Scientist: The target is a RidA family protein: MTLERTAVNPVAWSQELGFNQGELVSGETRTLYISGQTAMSAEGRPEHDGDIAAQLALSLDNVEGVLAAAGMSLGNLVRLNVYTTDVDALFPHYGVLAARLAAAAVAPTTTMLQVTRLAVPGQLVELEATAVA

The starting antibody Fv, heavy chain (HC) and light chain (LC), each numbered sequentially: VH: QVQLVQSGAEVKKPGASVKVSCKAFGYTFTGHRTHWVRQAPGQGLEWVGWISPNNGLTRYAQKFQGRVTMTRDTSISTAYMELSRLRSDDTAVYYCARSRRGFFSYFDSWGQGTMVTVSS VL: DIQMTQSPSSVSASVGDRVTIACQASQYIGKALNWYQQRPGKAPQLLIYAADYLESGVPSRFSGSGSGTDFTLTINSLQPEDFATYYCQQGDYSRGTFGGGTKLEIK

Computed backbone of the complex, before any changes:
């Protein structure tokens, strides 16, 4: 059984934004569900109050930390959900996320949503992910 | 050091085509879009379009749709813009510029510009 | 069809002055607004992205503000090298509409 990942793009526009329209996965032997990651230190302290760009970067670092603890990397991502309190403030910085995913040669299926607030006061962005191997 | 180096000046007659090149240095070419922006003498900046080098996807300003073709050669980190059926009002400096990929584009590095003169 | 309207089209000022340049979008654009400086005979250079983020290496006398449709570039304490043309630009992923430009001239 060999892991096969097939990008499914009946339209091409989303690849420019760093995500596939769909991804068909077969032959995986491990699936990692990653809880929502925010800009939290290893000690559980909220960081980068008021700085959505720094919060996005640390949130992705925290996703990477969970991946590494499971013996995976960003290249294993198949799904990414992005929750933010302010889409307009986040959009100019999305290219940083897209660049890190591109450097890992991955374009996970992605949803971005604006929410009224996140569970931890002061957190402006939260990343939820799924990975396969 | 991030750098975009463009091909030299061109003089063309009306009805001809021109192809301008833009070679990228110091960054991952496929991780950024390459945009083209022109400026007629004494005039403001006008966006022409972009190409994504990783898959060749393009977007053109409606004014140029049907006359412009953008391509790239990822083996030499070079983007191209070809403008056909040239008119005298296509006389301009043509710049290439890069942007990060994503929902939002800003041009953080620019080429030196290529003067294209269209005259009878 | 988004239009970006800059005002004024030109301004005369002295070294040390504070200058503001306005940009208005014909539609809501959130913070998707960039500012560029262009010196004569040179390619434009990015000053401000996302309405109010200063590009690396740009002096702190430059600042941007605004959201939605109304945006401002401010230059505090003008220097001789600041006399140039300034452009705002709407930067959604599908197009990159520029304002008409503002020429800043020495008084």
């Amino acid at each position: 059984m060999t892991l096969e990942r097939t990008a499914v793009n009946p339209v091409a526009w989303s690849q420019e934004l760093g995500f596939n329209q769909g991804e068909l996965v077969s032959g995986e032997t491990r699936t990692l569900y990653i809880s929502g990651q925010t800009a939290m230190s290893a000690e559980g302290r909220p960081e980068h109050d008021g700085d959505i760009a720094a919060q996005l970067a640390l949130s992705l670092d925290n996703v990477e930390g969970v991946l590494a603890a499971a013996g995976m990397s960003l290249g294993n991502l198949v799904r990414l959900n992005v929750y933010t309190t302010d889409v307009d403030a986040l959009f100019p910085h999305y290219g940083v996320l897209a660049a890190r995913l591109a450097a890992a040669a991955v374009a996970p299926t992605t949803t971005m949503l604006q929410v009224t607030r996140l569970a931890v006061p002061g957190q402006l962005v939260e990343l939820e992910a799924t990975a396969v191997a | 050091q991030v750098q975009l180096v463009q091909s030299g000046a061109e003089v063309k007659k009306p009805g001809a085509s021109v192809k301008v090149s833009c070679k990228a240095f110091g960054y991952t070419f496929t991780g950024h879009r390459t945009h083209w922006v022109r400026q007629a003498p004494g005039q403001g900046l006008e966006w022409v379009g972009w190409i994504s080098p990783n898959n060749g996807l393009t977007r053109y300003a409606q004014k140029f749709q049907g006359r412009v073709t953008m391509t790239r050669d990822t083996s030499i980190s070079t983007a191209y813009m070809e403008l056909s059926r040239l008119r005298s009002d296509d006389t301009a400096v043509y710049y290439c510029a890069r942007s990060r990929r994503g929902f939002f584009s800003y041009f953080d590095s620019w080429g030196q510009g290529t003067m294209v003169t269209v005259s009878s | 069809d988004i239009q970006m309207t800059q005002s004024p089209s030109s301004v005369s000022a002295s070294v040390g002055d504070r200058v503001t340049i306005a940009c208005q979008a014909s539609q809501y654009i959130g913070k998707a607004l960039n500012w560029y400086q262009q010196r004569p005979g040179k390619a434009p250079q990015l000053l401000i992205y996302a309405a109010d983020y200063l590009e690396s290496g740009v002096p702190s006398r430059f600042s941007g503000s605004g959201s939605g449709t109304d945006f401002t570039l401010t230059i505090n304490s003008l220097q001789p090298e600041d006399f140039a043309t300034y452009y705002c630009q709407q930067g959604d992923y599908s197009r990159g509409t520029f304002g008409g430009g503002t020429k800043l001239e020495i008084k």

Colleague: All structures and binding effects here are computed predictions, not measurements.

Scientist: The first mutant swaps HC R to Q at position 100, HC R to L at 101 and LC A to M at 32. Would that help or hurt the interaction?

Colleague: The old contacts are unknown, since the starting Fv can't be placed reliably. The swaps are predicted to help greatly, making this the incumbent, the design we build on. HC Q100 hydrogen-bonds to the backbone of target F91 and G95, HC L101 meets target A98, and LC M32 meets target F91. Shedding two charges may suit this largely nonpolar patch.

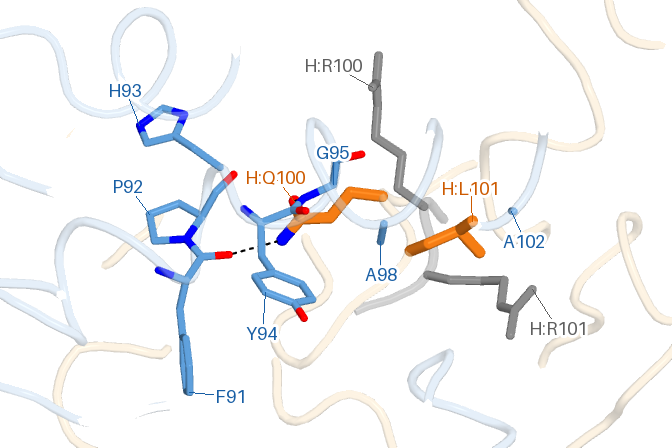
HC R to Q at 100 and R to L at 101 near target F91, G95 and A98, with old side chains gray, new ones orange and target residues blue. In every panel, a dashed line is a polar contact in that particular model; the text follows the consensus of the predictions, so the two can differ.

Scientist: HC G31 grazes target A99, while HC F103 nestles among target L17, F19, F91, Y94 and M112. Is binding worse or better with G to I at position 31 and F to I at 103?

Colleague: Far worse, by prediction. HC I31 reaches target A99, A102 and A103, but HC I103 keeps only L17 and F91, and HC Q100 loses its backbone bonds. Isoleucine probably can't fill the ring's space.

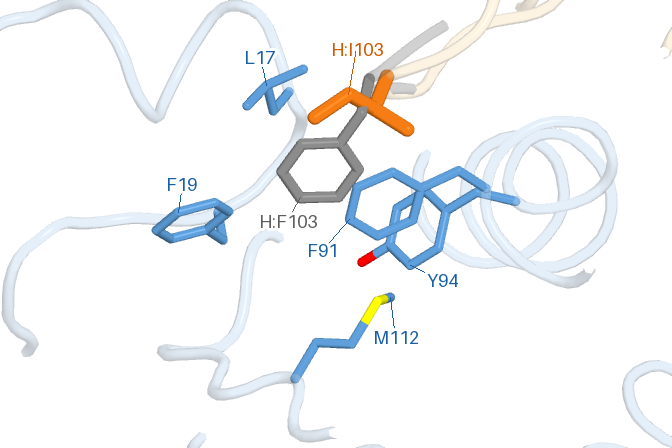
HC F to I at 103, with target L17, F19, F91, Y94 and M112.

Scientist: Back on the incumbent, HC L101 touches target A98. Tell me plainly whether L to M at position 101, with F to M at that nestled HC 103, helps or harms binding.

Colleague: It harms predicted binding badly. HC M101 still touches A98, but HC M103 loses target F19, Y94 and M112, and HC Q100's bonds go again. A flexible chain seems a poor substitute for the ring.

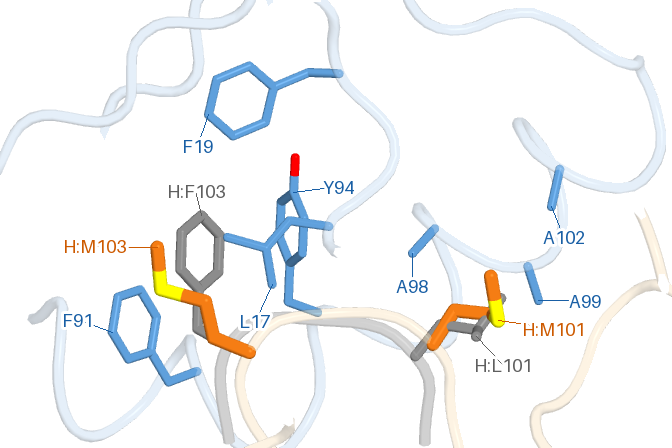
HC L to M at 101 and F to M at 103, with target L17, F91, Y94 and A98.

Scientist: HC F104 rests on target F91 and P92; LC Y93 touches target L17 and hydrogen-bonds to E16. Say whether F to M at position 104 with Y to W at 93 raises binding.

Colleague: It does in the model, and this becomes the incumbent. HC M104 keeps both partners, while LC W93 keeps L17 and the E16 bond and adds target W13. HC Q100 gains a backbone bond to target P92, though HC F103 loses target F19. The larger indole may cover more nonpolar surface, but neither swap is tested alone.

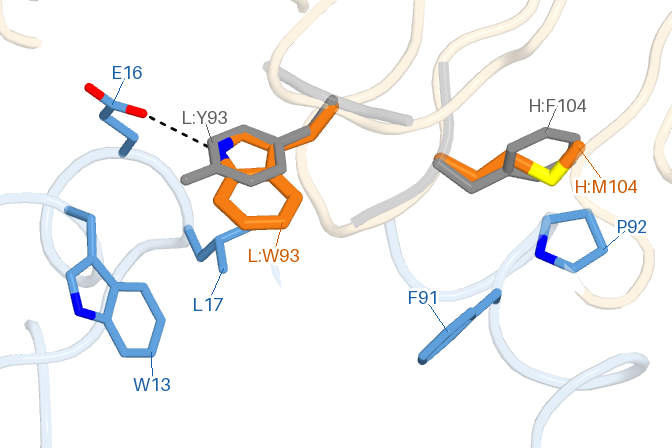
LC Y to W at 93 and HC F to M at 104, with target W13, E16, L17, F91 and P92.

Scientist: HC N54 touches target A102, HC M104 target F91 and P92, and framework LC Y49 also P92. Is binding enhanced by N to I at position 54, M to T at 104 and Y to F at 49?

Colleague: No, predicted binding is greatly diminished. HC I54 leaves A102, HC T104 loses P92, and LC F49 keeps it. Target E16 trades its salt bridge from HC R59 to HC R33. Threonine may be too short, though the other swaps could contribute.

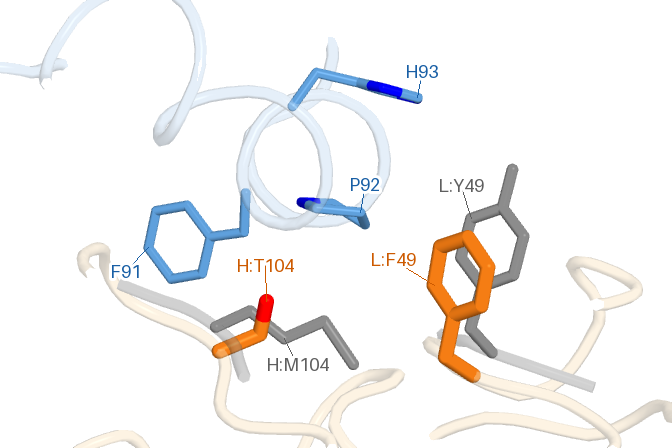
HC M to T at 104 and LC Y to F at 49, with target F91, P92 and H93.

Scientist: HC Q100 bonds to the target's backbone, and HC F103 contacts target L17, F91, Y94 and M112. Would Q to L at position 100 with F to R at 103 help or hurt?

Colleague: It's expected to hurt severely. Leucine's side chain can't make those hydrogen bonds, and HC R103 retains only F91. A charge probably sits poorly in that hydrophobic cluster.

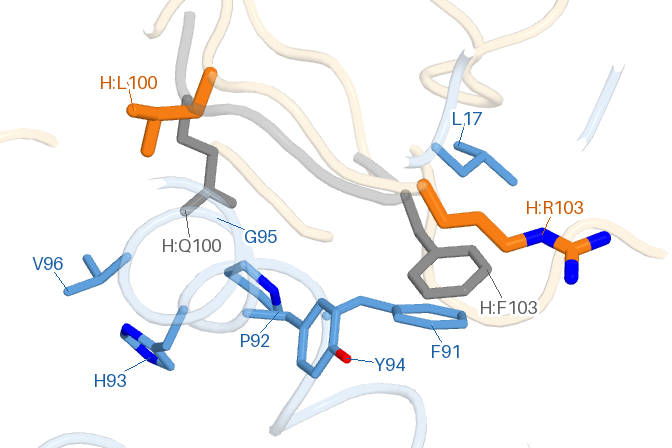
HC Q to L at 100 and F to R at 103, with target L17, F91, P92 and G95.

Scientist: HC G31 skims target A99, HC M104 meets target F91 and P92, and LC Y53 touches target H93. Is binding worse or better with G to D at position 31, M to F at 104 and Y to S at 53?

Colleague: Neither; predicted binding is about unchanged, so the incumbent stays. HC D31 contacts A99, HC F104 keeps both partners, and LC S53 loses contact. HC Q100's bond to P92 also goes. Either those losses matter little or the effects cancel.

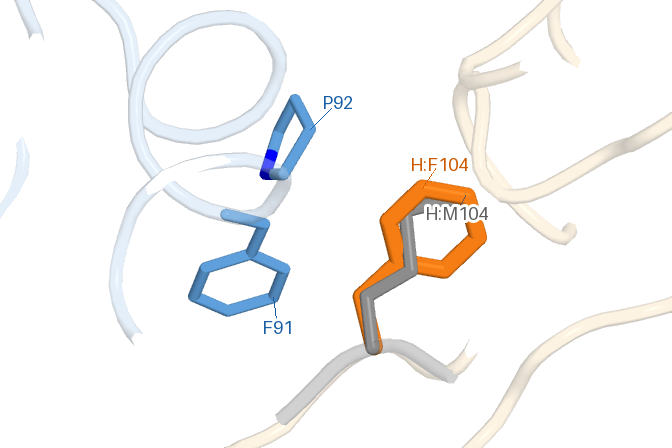
HC M to F at 104, with target F91 and P92.

Scientist: HC T58 brushes target E16, HC F103 occupies the hydrophobic cluster, and HC Y106 lies against target P92, bonding to its backbone. Tell me whether T to R at position 58, F to L at 103 and Y to G at 106 help or harm.

Colleague: They harm modelled binding greatly. No dependable arrangement emerges, so there are no contacts to read. Removing two aromatic rings plausibly takes away too much support.

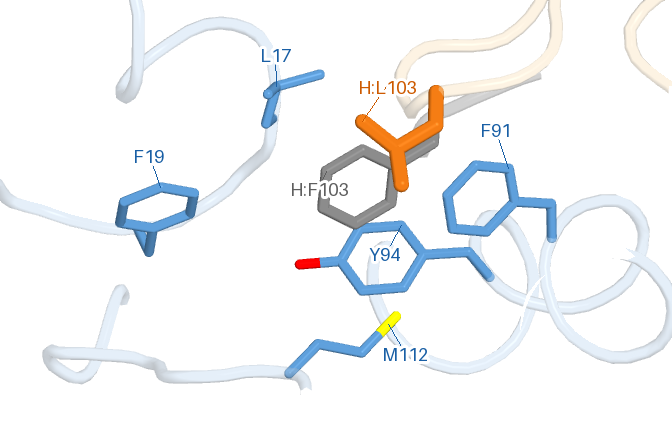
HC F to L at 103, with target L17, F91, Y94 and M112.

Scientist: HC L57 lies against target Q15 and E16. Say whether L to M at position 57 raises binding when paired with Y to N at HC 106, target P92's partner.

Colleague: It doesn't; it lowers predicted binding. HC M57 keeps both neighbours, but HC N106 makes no lasting contact, and HC Q100 loses its bond to target F91. Asparagine likely lacks tyrosine's reach.

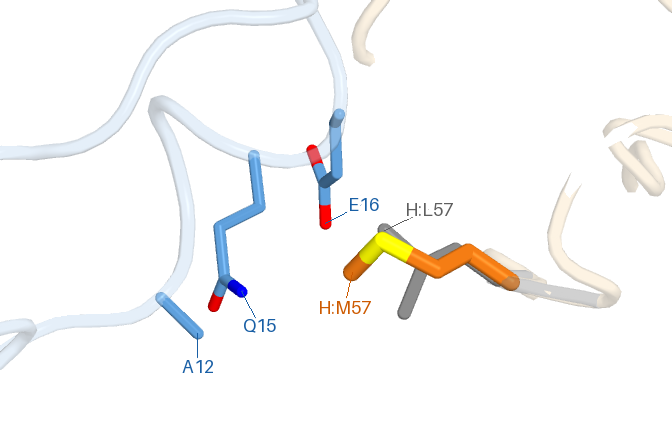
HC L to M at 57, with target A12, Q15 and E16.

Scientist: HC L57 touches target Q15 and E16, HC R59 salt-bridges E16, and HC F103 fills the cluster. Is binding enhanced by L to R at position 57, R to Y at 59 and F to M at 103?

Colleague: No, it's computed to fall steeply. HC R57 takes over the salt bridge and HC Y59 touches E16, but HC M103 misses target M112, and HC Q100 loses its bonds to target F91 and G95. Relocating the charge apparently can't offset losing the ring.

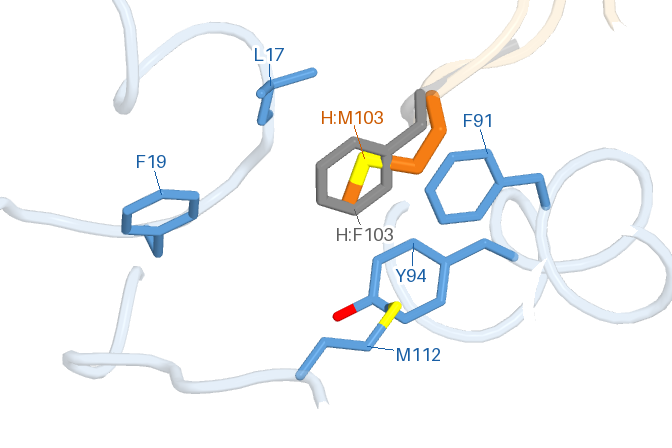
HC F to M at 103, with target L17, F91, Y94 and M112.

Scientist: Would HC L to I at position 57, beside target Q15 and E16, plus Q to R at the backbone-bonding HC 100, help or hurt?

Colleague: Hurt, and heavily, the predictions say. HC I57 keeps only Q15, and HC R100 finds no stable partner. Arginine may be too long to fit where glutamine's amide meets the backbone.

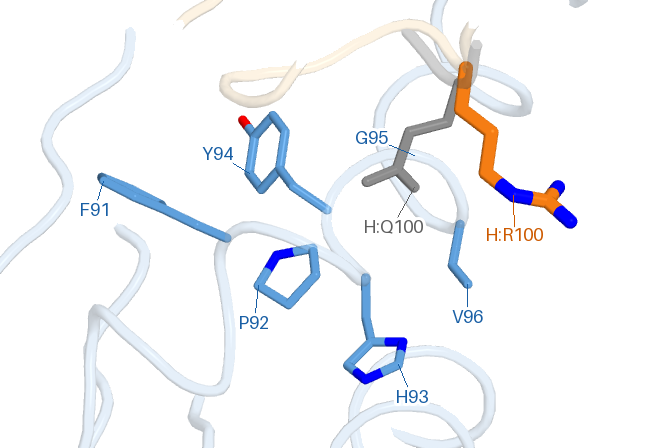
HC Q to R at 100, with target F91, P92 and G95.

Scientist: LC D52 has no consistent contact, and LC Y53 touches target H93. Is binding worse or better with D to S at position 52 and Y to F at 53?

Colleague: Neither; modelled binding is much the same, and the incumbent stays. LC S52 remains unengaged, while LC F53 moves to target A89 and P92. This edge seems tolerant.

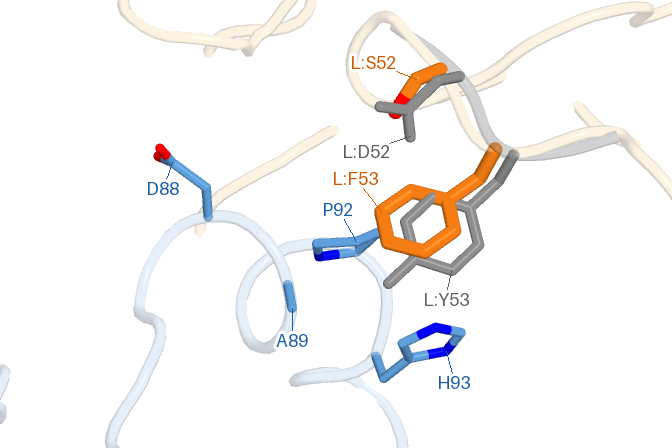
LC D to S at 52 and Y to F at 53, with target A89, P92 and H93.

Scientist: HC L101 rests on target A98, and LC K31 on target D88. Plainly, do L to Y at position 101 and K to P at 31 help or harm?

Colleague: They do great harm to predicted binding. Both contacts persist and HC Y101 adds target A102, but HC N54 loses A102, and HC Q100 loses its bonds to target F91 and P92. Tyrosine may crowd its neighbours, or proline may distort its loop.

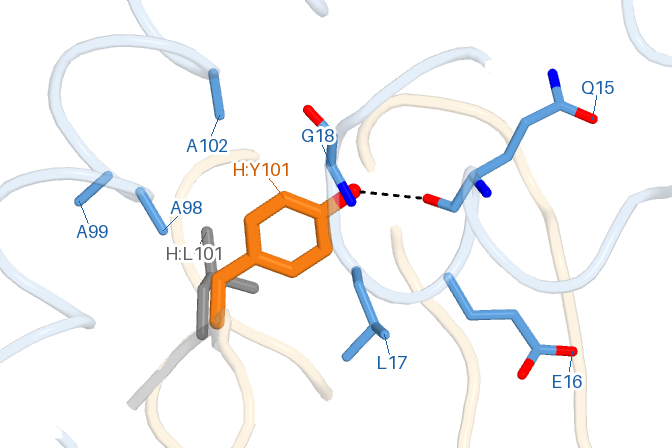
HC L to Y at 101, with target A98, A99 and A102.

Scientist: Say whether binding rises with HC L to Q at position 101, against target A98, and LC Y to D at 49, against target P92.

Colleague: It doesn't; computed binding drops sharply. HC Q101 only grazes target E16, LC D49 disengages, and the antibody shifts on the target. Those nonpolar spots probably suit an amide and a carboxylate poorly.

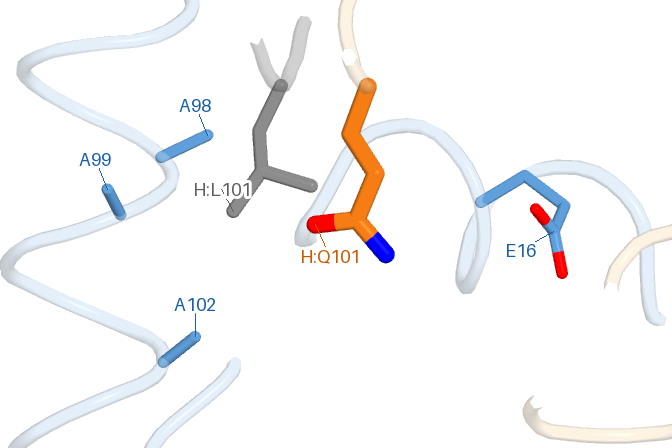
HC L to Q at 101, with target E16, A98 and A102.

Scientist: HC R33 hydrogen-bonds to target E16's backbone; LC W93 bonds to E16 and covers target W13 and L17. Is binding enhanced by R to I at position 33 and W to R at 93?

Colleague: No, it's predicted to be much diminished. HC I33 loses contact, and LC R93 merely brushes E16. Lost hydrogen bonds and aromatic packing likely both matter; a nearby glutamate doesn't guarantee arginine a salt bridge.

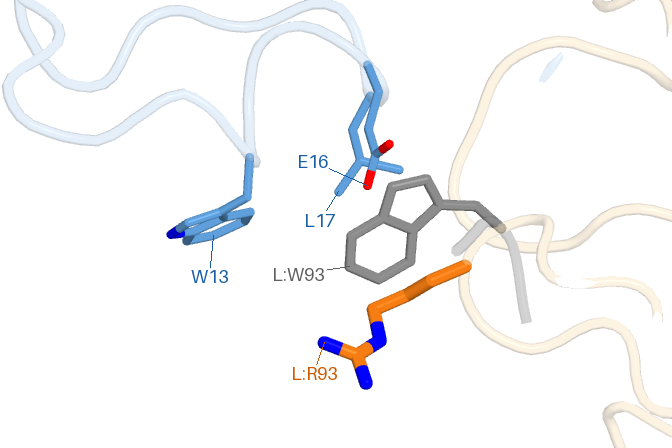
LC W to R at 93, with target W13, E16 and L17.

Scientist: Which design is best overall?

Colleague: The fourth mutant, predicted to bind far better than the start. It carries HC Q100, L101 and M104, with LC M32 and W93: VH: QVQLVQSGAEVKKPGASVKVSCKAFGYTFTGHRTHWVRQAPGQGLEWVGWISPNNGLTRYAQKFQGRVTMTRDTSISTAYMELSRLRSDDTAVYYCARSQLGFMSYFDSWGQGTMVTVSS VL: DIQMTQSPSSVSASVGDRVTIACQASQYIGKMLNWYQQRPGKAPQLLIYAADYLESGVPSRFSGSGSGTDFTLTINSLQPEDFATYYCQQGDWSRGTFGGGTKLEIK

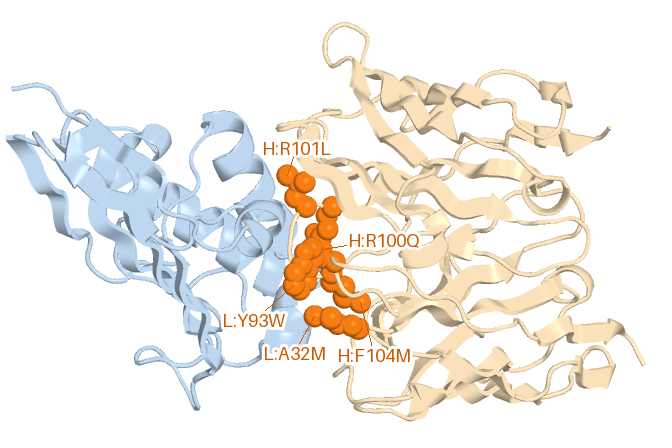
The whole final complex, target pale blue and binder pale orange, with side chains changed from the start as orange spheres.

Scientist: What does this target want from a binder?

Colleague: The swaps come in groups, so individual roles are inferred. The predictions favor an aromatic ring at HC 103 against target L17, F91, Y94 and M112, and a neutral amide at HC 100 bonding to the backbone of target F91, P92 and G95. They favor leucine at HC 101 on target A98, sizeable hydrophobic side chains at HC 104 and LC 32 on F91, and tyrosines at HC 106 and LC 49 on P92. LC W93 covers target W13 and L17, while HC R33 and R59 hold target E16. LC 52 and 53 look forgiving. The predictions argue against giving up the HC 103 ring, shortening HC 104 or 106, putting charges on the nonpolar patch, or disrupting HC Q100's bonds to F91 and G95.